Mutating a nanobody against a DapH/DapD/GlmU-related protein

The target is a DapH/DapD/GlmU-related protein from the Stutzerimonas stutzeri group.

Target sequence, possibly a single domain: MGRIIFFKLWPFLKALVFLFKLLPRFFLSFLWSIATVFSGPFAVLFRYLSFSAKAGRFDKNTYIGTHVILKNIGNMEVGENFSLHDFCYVDAVGGIRVGHNVSIAHGSSLISFNHTWDAVDVPIKYNPVKKAPIVIGDNVWIGCGVRIMPGVTIGERSIVAAGSVVVKDVPENTIVGGVPAKVIKAI

Starting nanobody, numbered sequentially like the target: QVQLVESGGGLVQAGGSLRLSCAASGFTVSGKSMRWYRQAPGKEREWVAAIYGSRGLTYYADSVKGRFTISRDNAKNTVYLQMNSLKPEDTAVYYCNVRVLGSGLELEDYWGQGTQVTVSA

Co-folded model of the target and the binder:
């Protein structure tokens, strides 16, 4: 029901996103802080509009769940039918690109940077960060509680099992899992 | 055997254009993550552009966005890098890269020998 109505209303929703883009950033952040804790169709709509207004590229039928933390999403591009479920953490400072028909289950993290450790006389937490993009192909399912680390490309039509820590690229047409994630099987 | 052969490099004036080719054998480029890197003398190899997946999604480093275009021709099993508005800082050896799933279920990197691009002021 919601996706069918979304398609029929797409030109109108695109116009609303454009209007949301005209709002001051502090007001968009205020709207987000309210919408992120509420349920129901209006909260879902406001989360969509707020996300889409801030994103580097937005598209049709995006779902953003409750209690999602979004940082630097001006560097984030998403395709059609993207779902980012409750309690996900996204920091796109190094860039994040997501294809079509991707679902990221609740409590997962996409982190496009890491601390370095080369300055041996400086605590690691004060060492400079290194940014690296995350790329997710089409038709990918990310299980709940997954950590996707900087510089990772996740191949199209792949599944990342719940609880996995993805530190290396995931081949297309596979299921991966574990800490660190490894290929479990081809599909 | 996976092989990548780059070609199309050369000497060009600033503001000019070149088109690099990466001919692939031993695998099909469709559906793979095909990437261009470059390495200037005394510097680390840096990523430039990528074409990914069966839709051919393209990605670019900020330093080349808007000037370079990656593309592929599946029938010729070849990936291209069209470089426009070239600058002296684009001078480097350009390498093509692919990651292919190996027999141990691990992705393996394959590199070509590279092609030199020199941009004069």
């Amino acid at each position: 029901m919601g996706r069918i109505i979304f398609f029929k209303l797409w030109p109108f929703l695109k116009a609303l996103v454009f209007l949301f883009k005209l709002l001051p950033r502090f007001f968009l952040s205020f709207l987000w802080s309210i919408a992120t804790v509420f349920s129901g169709p209006f909260a879902v709509l406001f989360r969509y509009l707020s996300f889409s207004a801030k994103a580097g590229r937005f598209d049709k039928n995006t779902y953003i769940g409750t209690h999602v933390i979004l940082k630097n999403i001006g560097n984030m591009e998403v395709g059609e039918n993207f779902s980012l479920h409750d309690f996900c953490y996204v920091d796109a400072v190094g860039g994040i690109r997501v294809g079509h028909n991707v679902s990221i289950a609740h409590g997962s993290s996409l982190i496009s940077f890491n601390h370095t450790w080369d300055a041996v006389d400086v605590p690691i937490k004060y060492n400079p960060v290194k940014k690296a993009p995350i790329v997710i192909g089409d038709n990918v399912w990310i299980g709940c509680g997954v950590r996707i680390m900087p510089g990772v490309t996740i191949g199209e039509r792949s599944i990342v099992a719940a609880g996995s820590v993805v530190v290396k690229d995931v081949p297309e047409n596979t299921i991966v899992g574990g800490v660190p994630a490894k290929v479990i099987k081809a599909i | 055997q996976v092989q990548l052969v780059e070609s199309g490099g050369g000497l060009v004036q600033a503001g000019g254009s070149l088109r690099l080719s990466c001919a692939a054998s031993g695998f099909t480029v469709s559906g793979k993550s095909m990437r261009w890197y470059r390495q200037a003398p005394g510097k680390e190899r840096e990523w430039v552009a990528a074409i990914y997946g069966s839709r051919g999604l393209t990605y670019y480093a900020d330093s080349v966005k808007g000037r370079f275009t990656i593309s592929r021709d599946n029938a010729k099993n070849t990936v291209y890098l069209q470089m426009n508005s070239l600058k002296p800082e684009d001078t480097a050896v350009y390498y093509c890269n692919v990651r292919v799933l190996g027999s141990g279920l691990e992705l393996e990197d394959y590199w070509g020998q590279g092609t030199q691009v020199t941009v004069s002021a």

All structures and outcomes here come from computation rather than measurement, so real binding may differ.

The first candidate carries L107->Y in the nanobody's CDR3. Think of it as a predicted downgrade to binding. The model cannot place the nanobody reliably with either leucine or tyrosine here, so there are no contacts to explain the drop. The starting sequence remains the working design.

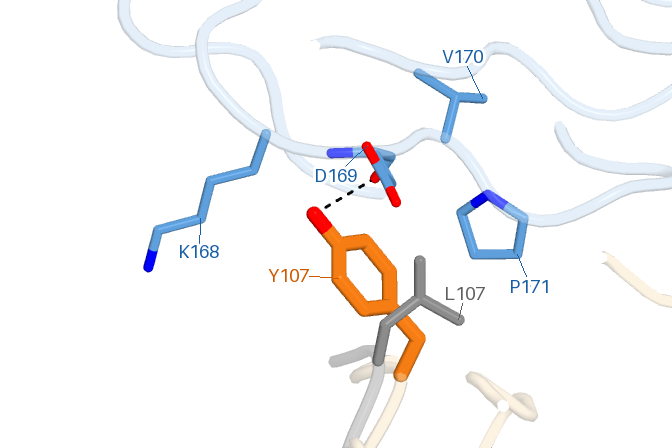
L107->Y beside target K168, D169, V170 and P171, with the old side chain in gray, the new one in orange and the target's residues in blue. Dashes in these pictures mark polar contacts in a single prediction; the text counts only contacts that most of the models share.

Next is R99->K, also in CDR3. As a result of this mutation, predicted affinity is gained. Where the arginine version has no dependable placement, K99 rests against target loop residue D169 and forms a salt bridge with it. Both side chains are positive, so the slimmer lysine may simply fit better beside the aspartate. K99 enters the working design.

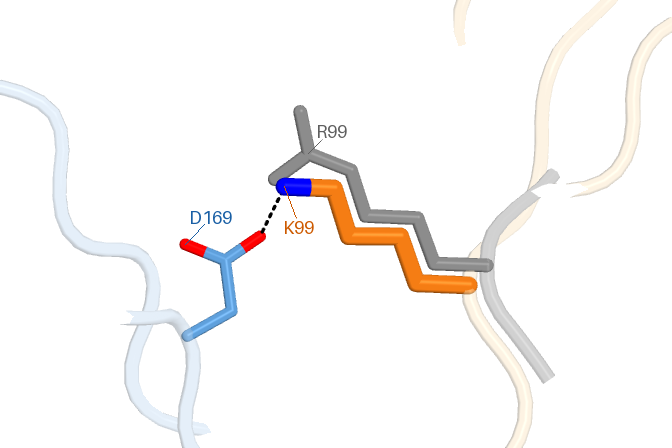
R99->K with target D169.

The next candidate has R55->Y in CDR2. Per the model, binding moves sharply downward from the working design. R55 lies against target loop residues H100 and D138, with a hydrogen bond to the histidine and a salt bridge to the aspartate. With tyrosine, the nanobody no longer docks convincingly. A stiff, neutral ring is probably a poor substitute for a long, positive side chain here. R55 stays.

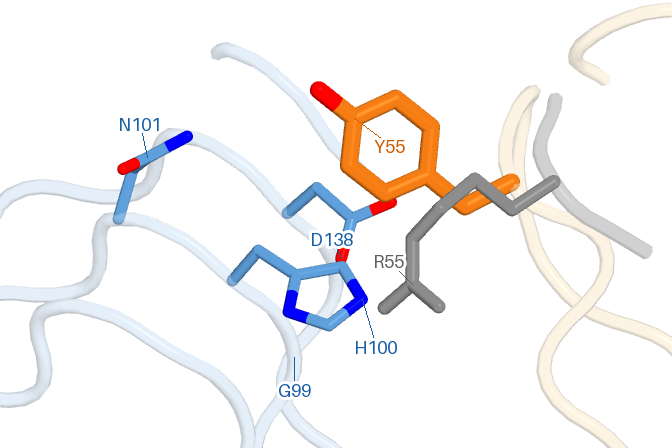
R55->Y with target G99, H100, N101 and D138.

Y52->L also falls in CDR2. Think of it as a neutral mutation for predicted binding. The tyrosine sits against target V135, on a strand, and T153, in a loop, while the leucine reaches only V135. A smaller hydrophobic side chain seems to do about as well as the ring, and the working design keeps Y52.

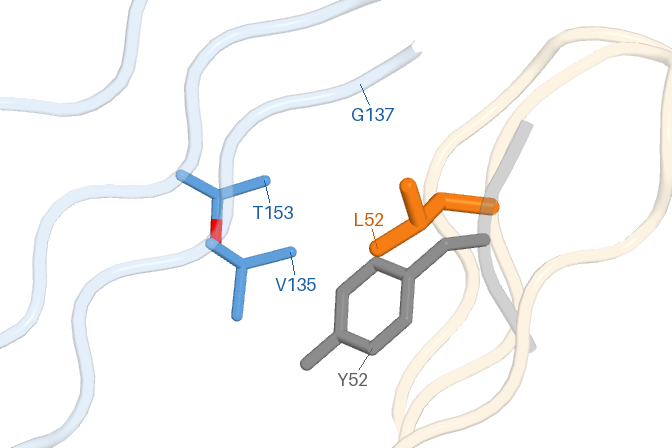
Y52->L with target V135, G137 and T153.

Back in CDR3, the mutation is L107->H. As a result, much of the predicted affinity is lost. In the working design, L107 leans on target D169 and P171, but with histidine the complex has no reliable arrangement. Proline offers a nonpolar surface that plausibly suits leucine better than a polar ring, a reading that also fits the earlier tyrosine result. L107 is retained.

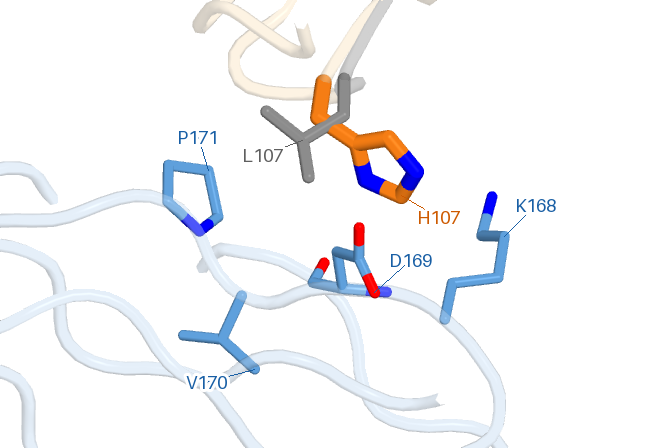
L107->H with target K168, D169, V170 and P171.

Y52->G removes that CDR2 side chain altogether. Modelled binding moves far downward. Glycine has nothing to lay against target V135 and T153, and the model no longer settles on a binding mode. Since leucine is tolerated, the position appears to need some hydrophobic bulk, though added backbone flexibility could also hurt. Y52 stays.

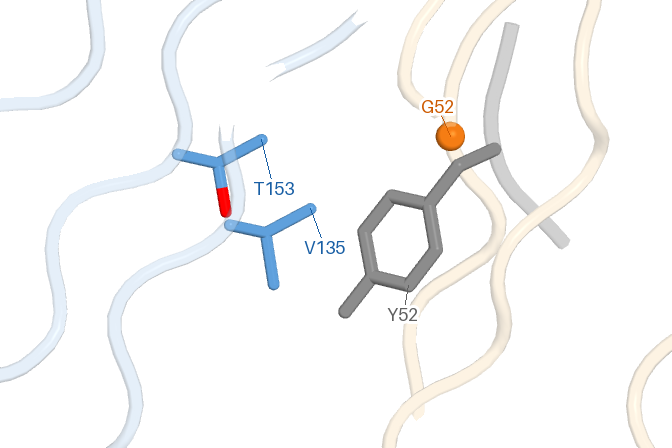
Y52->G with target V135 and T153.

Further along CDR2 comes L57->M. This counts as a predicted upgrade to binding. The leucine only grazes target R97, whereas the methionine settles against target G99. Glycine leaves its backbone exposed, and a longer, unbranched side chain may reach that surface more easily. M57 joins K99 in the working design.

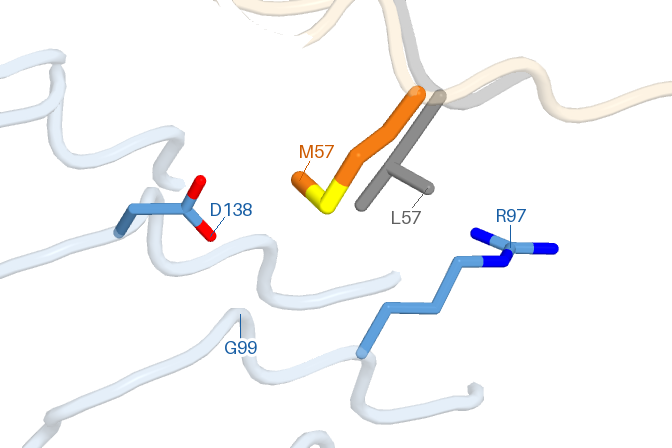
L57->M with target R97, G99 and D138.

The next mutation is R55->G in CDR2. With it, predicted affinity falls steeply. Glycine cannot replace the arginine's bonds to target H100 and D138, and the nanobody's placement becomes uncertain. Both a bulky ring and no side chain at all fare badly, which suggests that the arginine's chemistry matters beyond its size. R55 is kept.

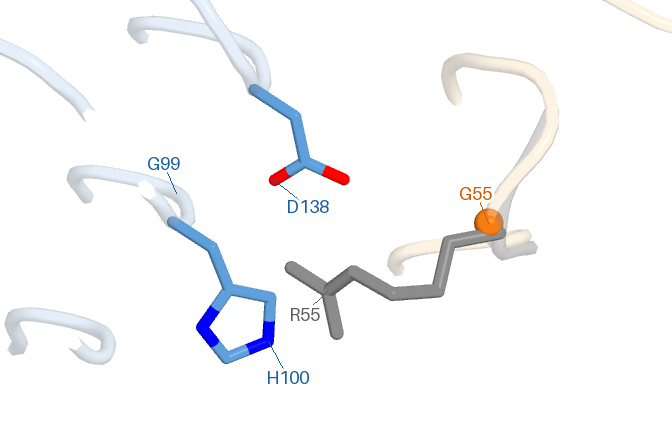
R55->G with target G99, H100 and D138.

R55->N puts a short, polar side chain at the same position. Per the model, binding moves downward. The asparagine hydrogen-bonds to target D138, but the salt bridge and the contact with H100 are gone. Elsewhere, nanobody K65 ends up near target R97, a potentially repulsive pairing of positive charges. The bond to D138 may be why this loss is milder than with tyrosine or glycine. The working design is unchanged.

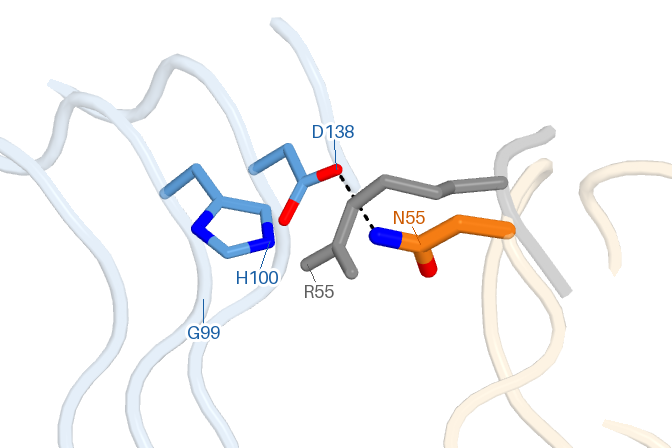
R55->N with target G99, H100 and D138.

In CDR1, the candidate is R35->Q. Think of it as making no real difference to expected binding. R35 hydrogen-bonds to target T153 and forms a salt bridge with D169, while glutamine makes no lasting contact. The contacts do not explain why this costs so little, although nanobody K99 may already supply enough positive charge near D169. R35 remains.

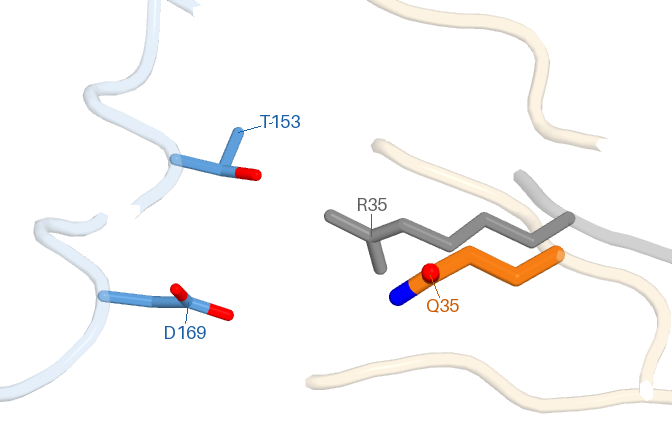
R35->Q with target T153 and D169.

Y52->L returns in CDR2, now alongside M57. As a result, predicted affinity is gained. The tyrosine contacts both target V135 and T153, and this time the leucine sits against T153. Nearby, nanobody Y59 gains a hydrogen bond to T153 and gives up its contact with target R97. The same mutation was neutral before L57->M, so its value seems to depend on how the rest of CDR2 sits. L52 is carried forward.

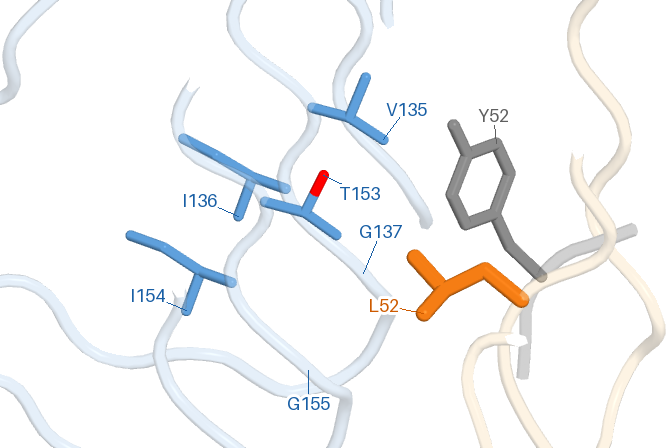
Y52->L with target V135, I136, G137, T153, I154 and G155.

K32->H changes CDR1. Relative to the working design, computed binding drops a long way. K32 lies along target loop residue E172 and forms a salt bridge with it, whereas the shorter, mostly uncharged histidine hardly reaches it. Other contacts shift too: nanobody L52 moves from target T153 to V135, R55 comes to rest against D138, and L101 leaves V183. Losing the charge pair probably unsettles the wider interface. K32 stays.

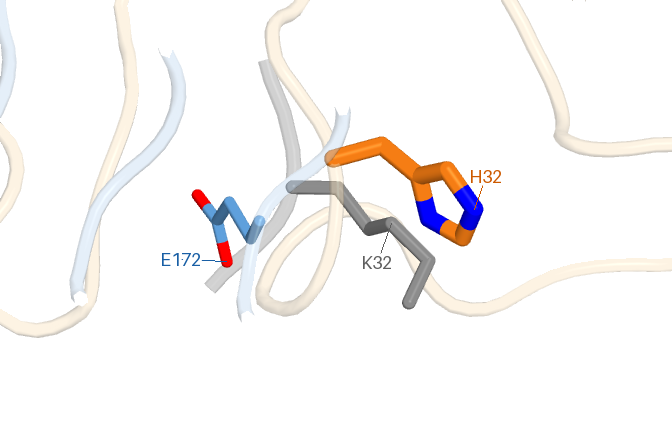
K32->H with target E172.

The next candidate carries G53->N in CDR2. Think of it as a large predicted downgrade. Glycine only brushes target E156, and asparagine makes fuller contact with it. However, nanobody K32 no longer lies against target E172, and L52 comes away from T153. The added side chain may push the nanobody out of position, or the loop may need a backbone shape that favors glycine. G53 is retained.

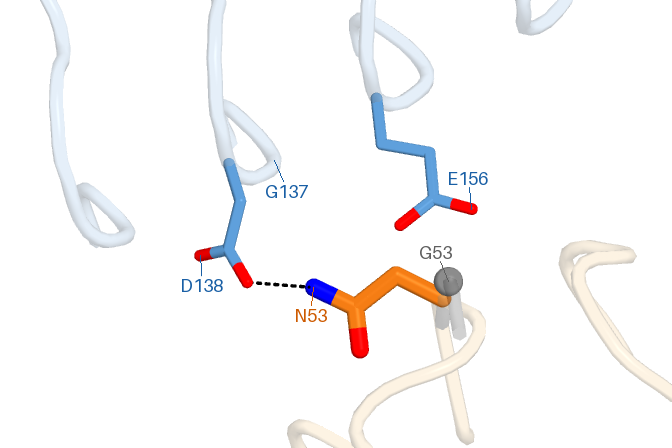
G53->N with target G137, D138 and E156.

Y59->W enlarges an aromatic residue of CDR2. The mutation brings a gain in predicted affinity. Tyrosine contacts target V135 and hydrogen-bonds to T153, while tryptophan drops that bond and spreads over the strand residues R97 and V135. Its broader ring system likely covers enough of this surface to outweigh the lost bond. W59 goes into the working design.

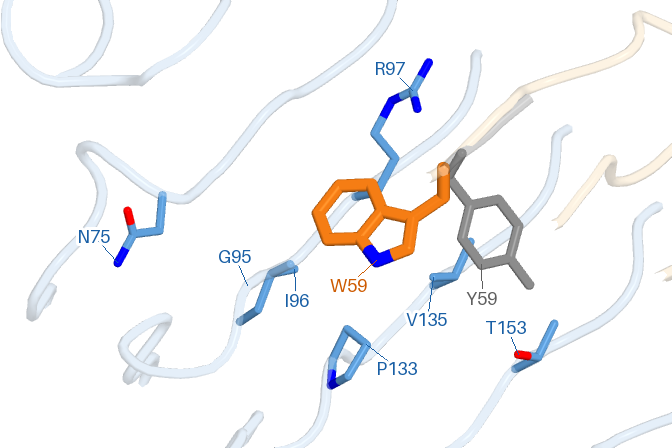
Y59->W with target N75, G95, I96, R97, P133, V135 and T153.

In CDR3, the mutation is L101->S. Per the model, binding moves neither up nor down. Leucine rests on target strand residue V183, and serine has no consistent contact. Nanobody E106 now lies against V183 and hydrogen-bonds to its backbone, which may make up the difference. The working design keeps L101.

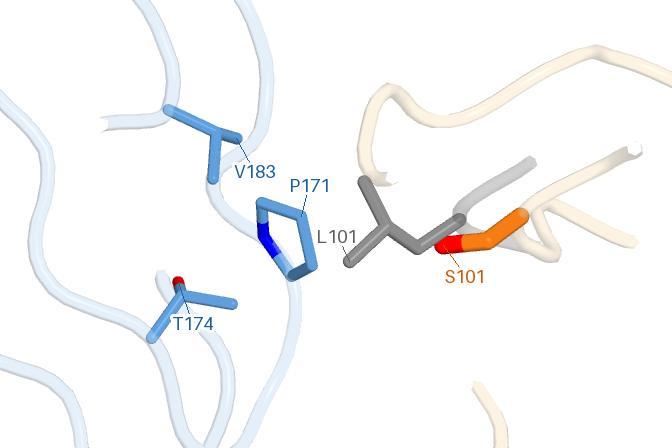
L101->S with target P171, T174 and V183.

R55->A places a methyl group at this CDR2 position. It amounts to a severe downgrade in expected binding. Alanine can neither hydrogen-bond to target H100 nor pair with D138, and the model finds no trustworthy docking. Even with the mutations gathered around it, the interface appears to depend on this arginine, so R55 stays.

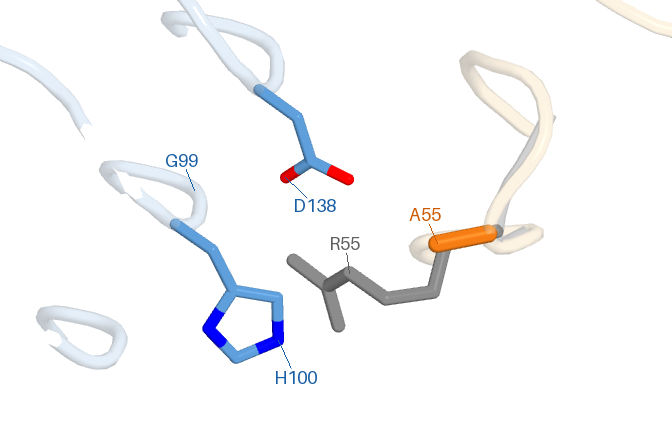
R55->A with target G99, H100 and D138.

S33->A removes a hydroxyl group in CDR1. As a result, predicted affinity is gained. Serine and alanine both make only glancing contact with target T153, so the contacts do not account for the improvement. One possibility is that the hydroxyl is partly buried without a good partner. A33 is carried forward.

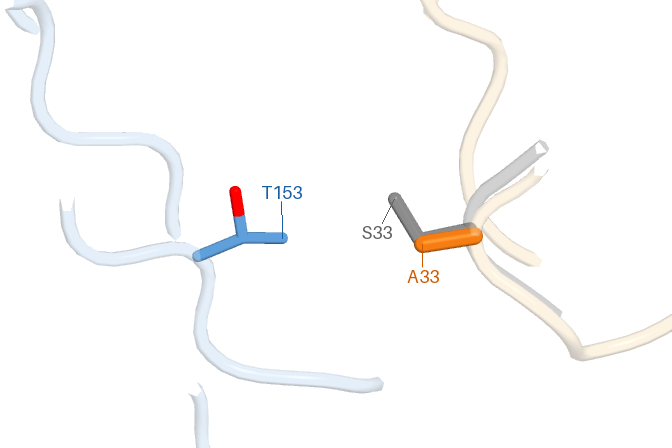
S33->A with target T153.

The best design overall combines S33->A, Y52->L, L57->M, Y59->W and R99->K. Its predicted binding is far better than that of the start, and its interface is modelled with confidence.

Final sequence: QVQLVESGGGLVQAGGSLRLSCAASGFTVSGKAMRWYRQAPGKEREWVAAILGSRGMTWYADSVKGRFTISRDNAKNTVYLQMNSLKPEDTAVYYCNVKVLGSGLELEDYWGQGTQVTVSA

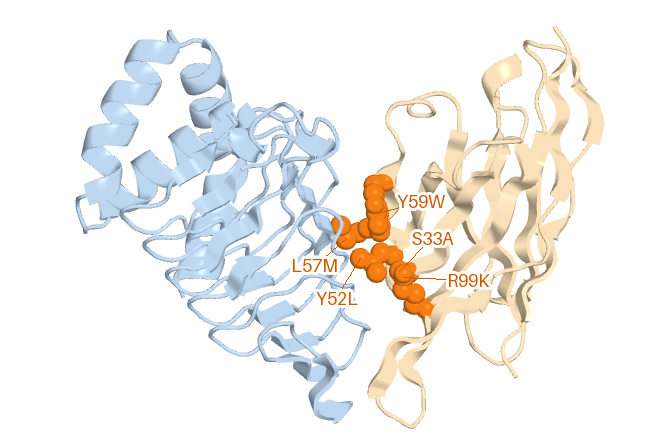
The final complex, with the target in pale blue, the nanobody in pale orange and the side chains that differ from the start as orange spheres.

Against this target, the predictions favor long, positive side chains facing the acidic loop residues. The clearest cases are nanobody R55, which engages target D138 and H100, and K32, which pairs with target E172. Near target D169, lysine is preferred to arginine at nanobody position 99, although the final model shows it in contact without its earlier salt bridge. Nanobody R35 bonds to D169 and T153, but glutamine does about as well there.

The predictions also favor hydrophobic side chains matched to the surface beneath them. In the final CDR2, L52 sits on target T153, M57 on R97 and G99, and W59 on V135 and T153. In CDR3, L107 covers target D169 and P171, while L101 and L105 meet V183, with L101 replaceable by serine. Alanine is favored over serine at nanobody position 33. Nanobody S54 hydrogen-bonds to target E156 and the T58 backbone to R97, though neither these residues nor L105 are tested by mutation.

The changes that the predictions disfavor in the nanobody are neutral replacements for R55, histidine for K32, glycine at position 52, asparagine in place of G53, and polar rings at position 107.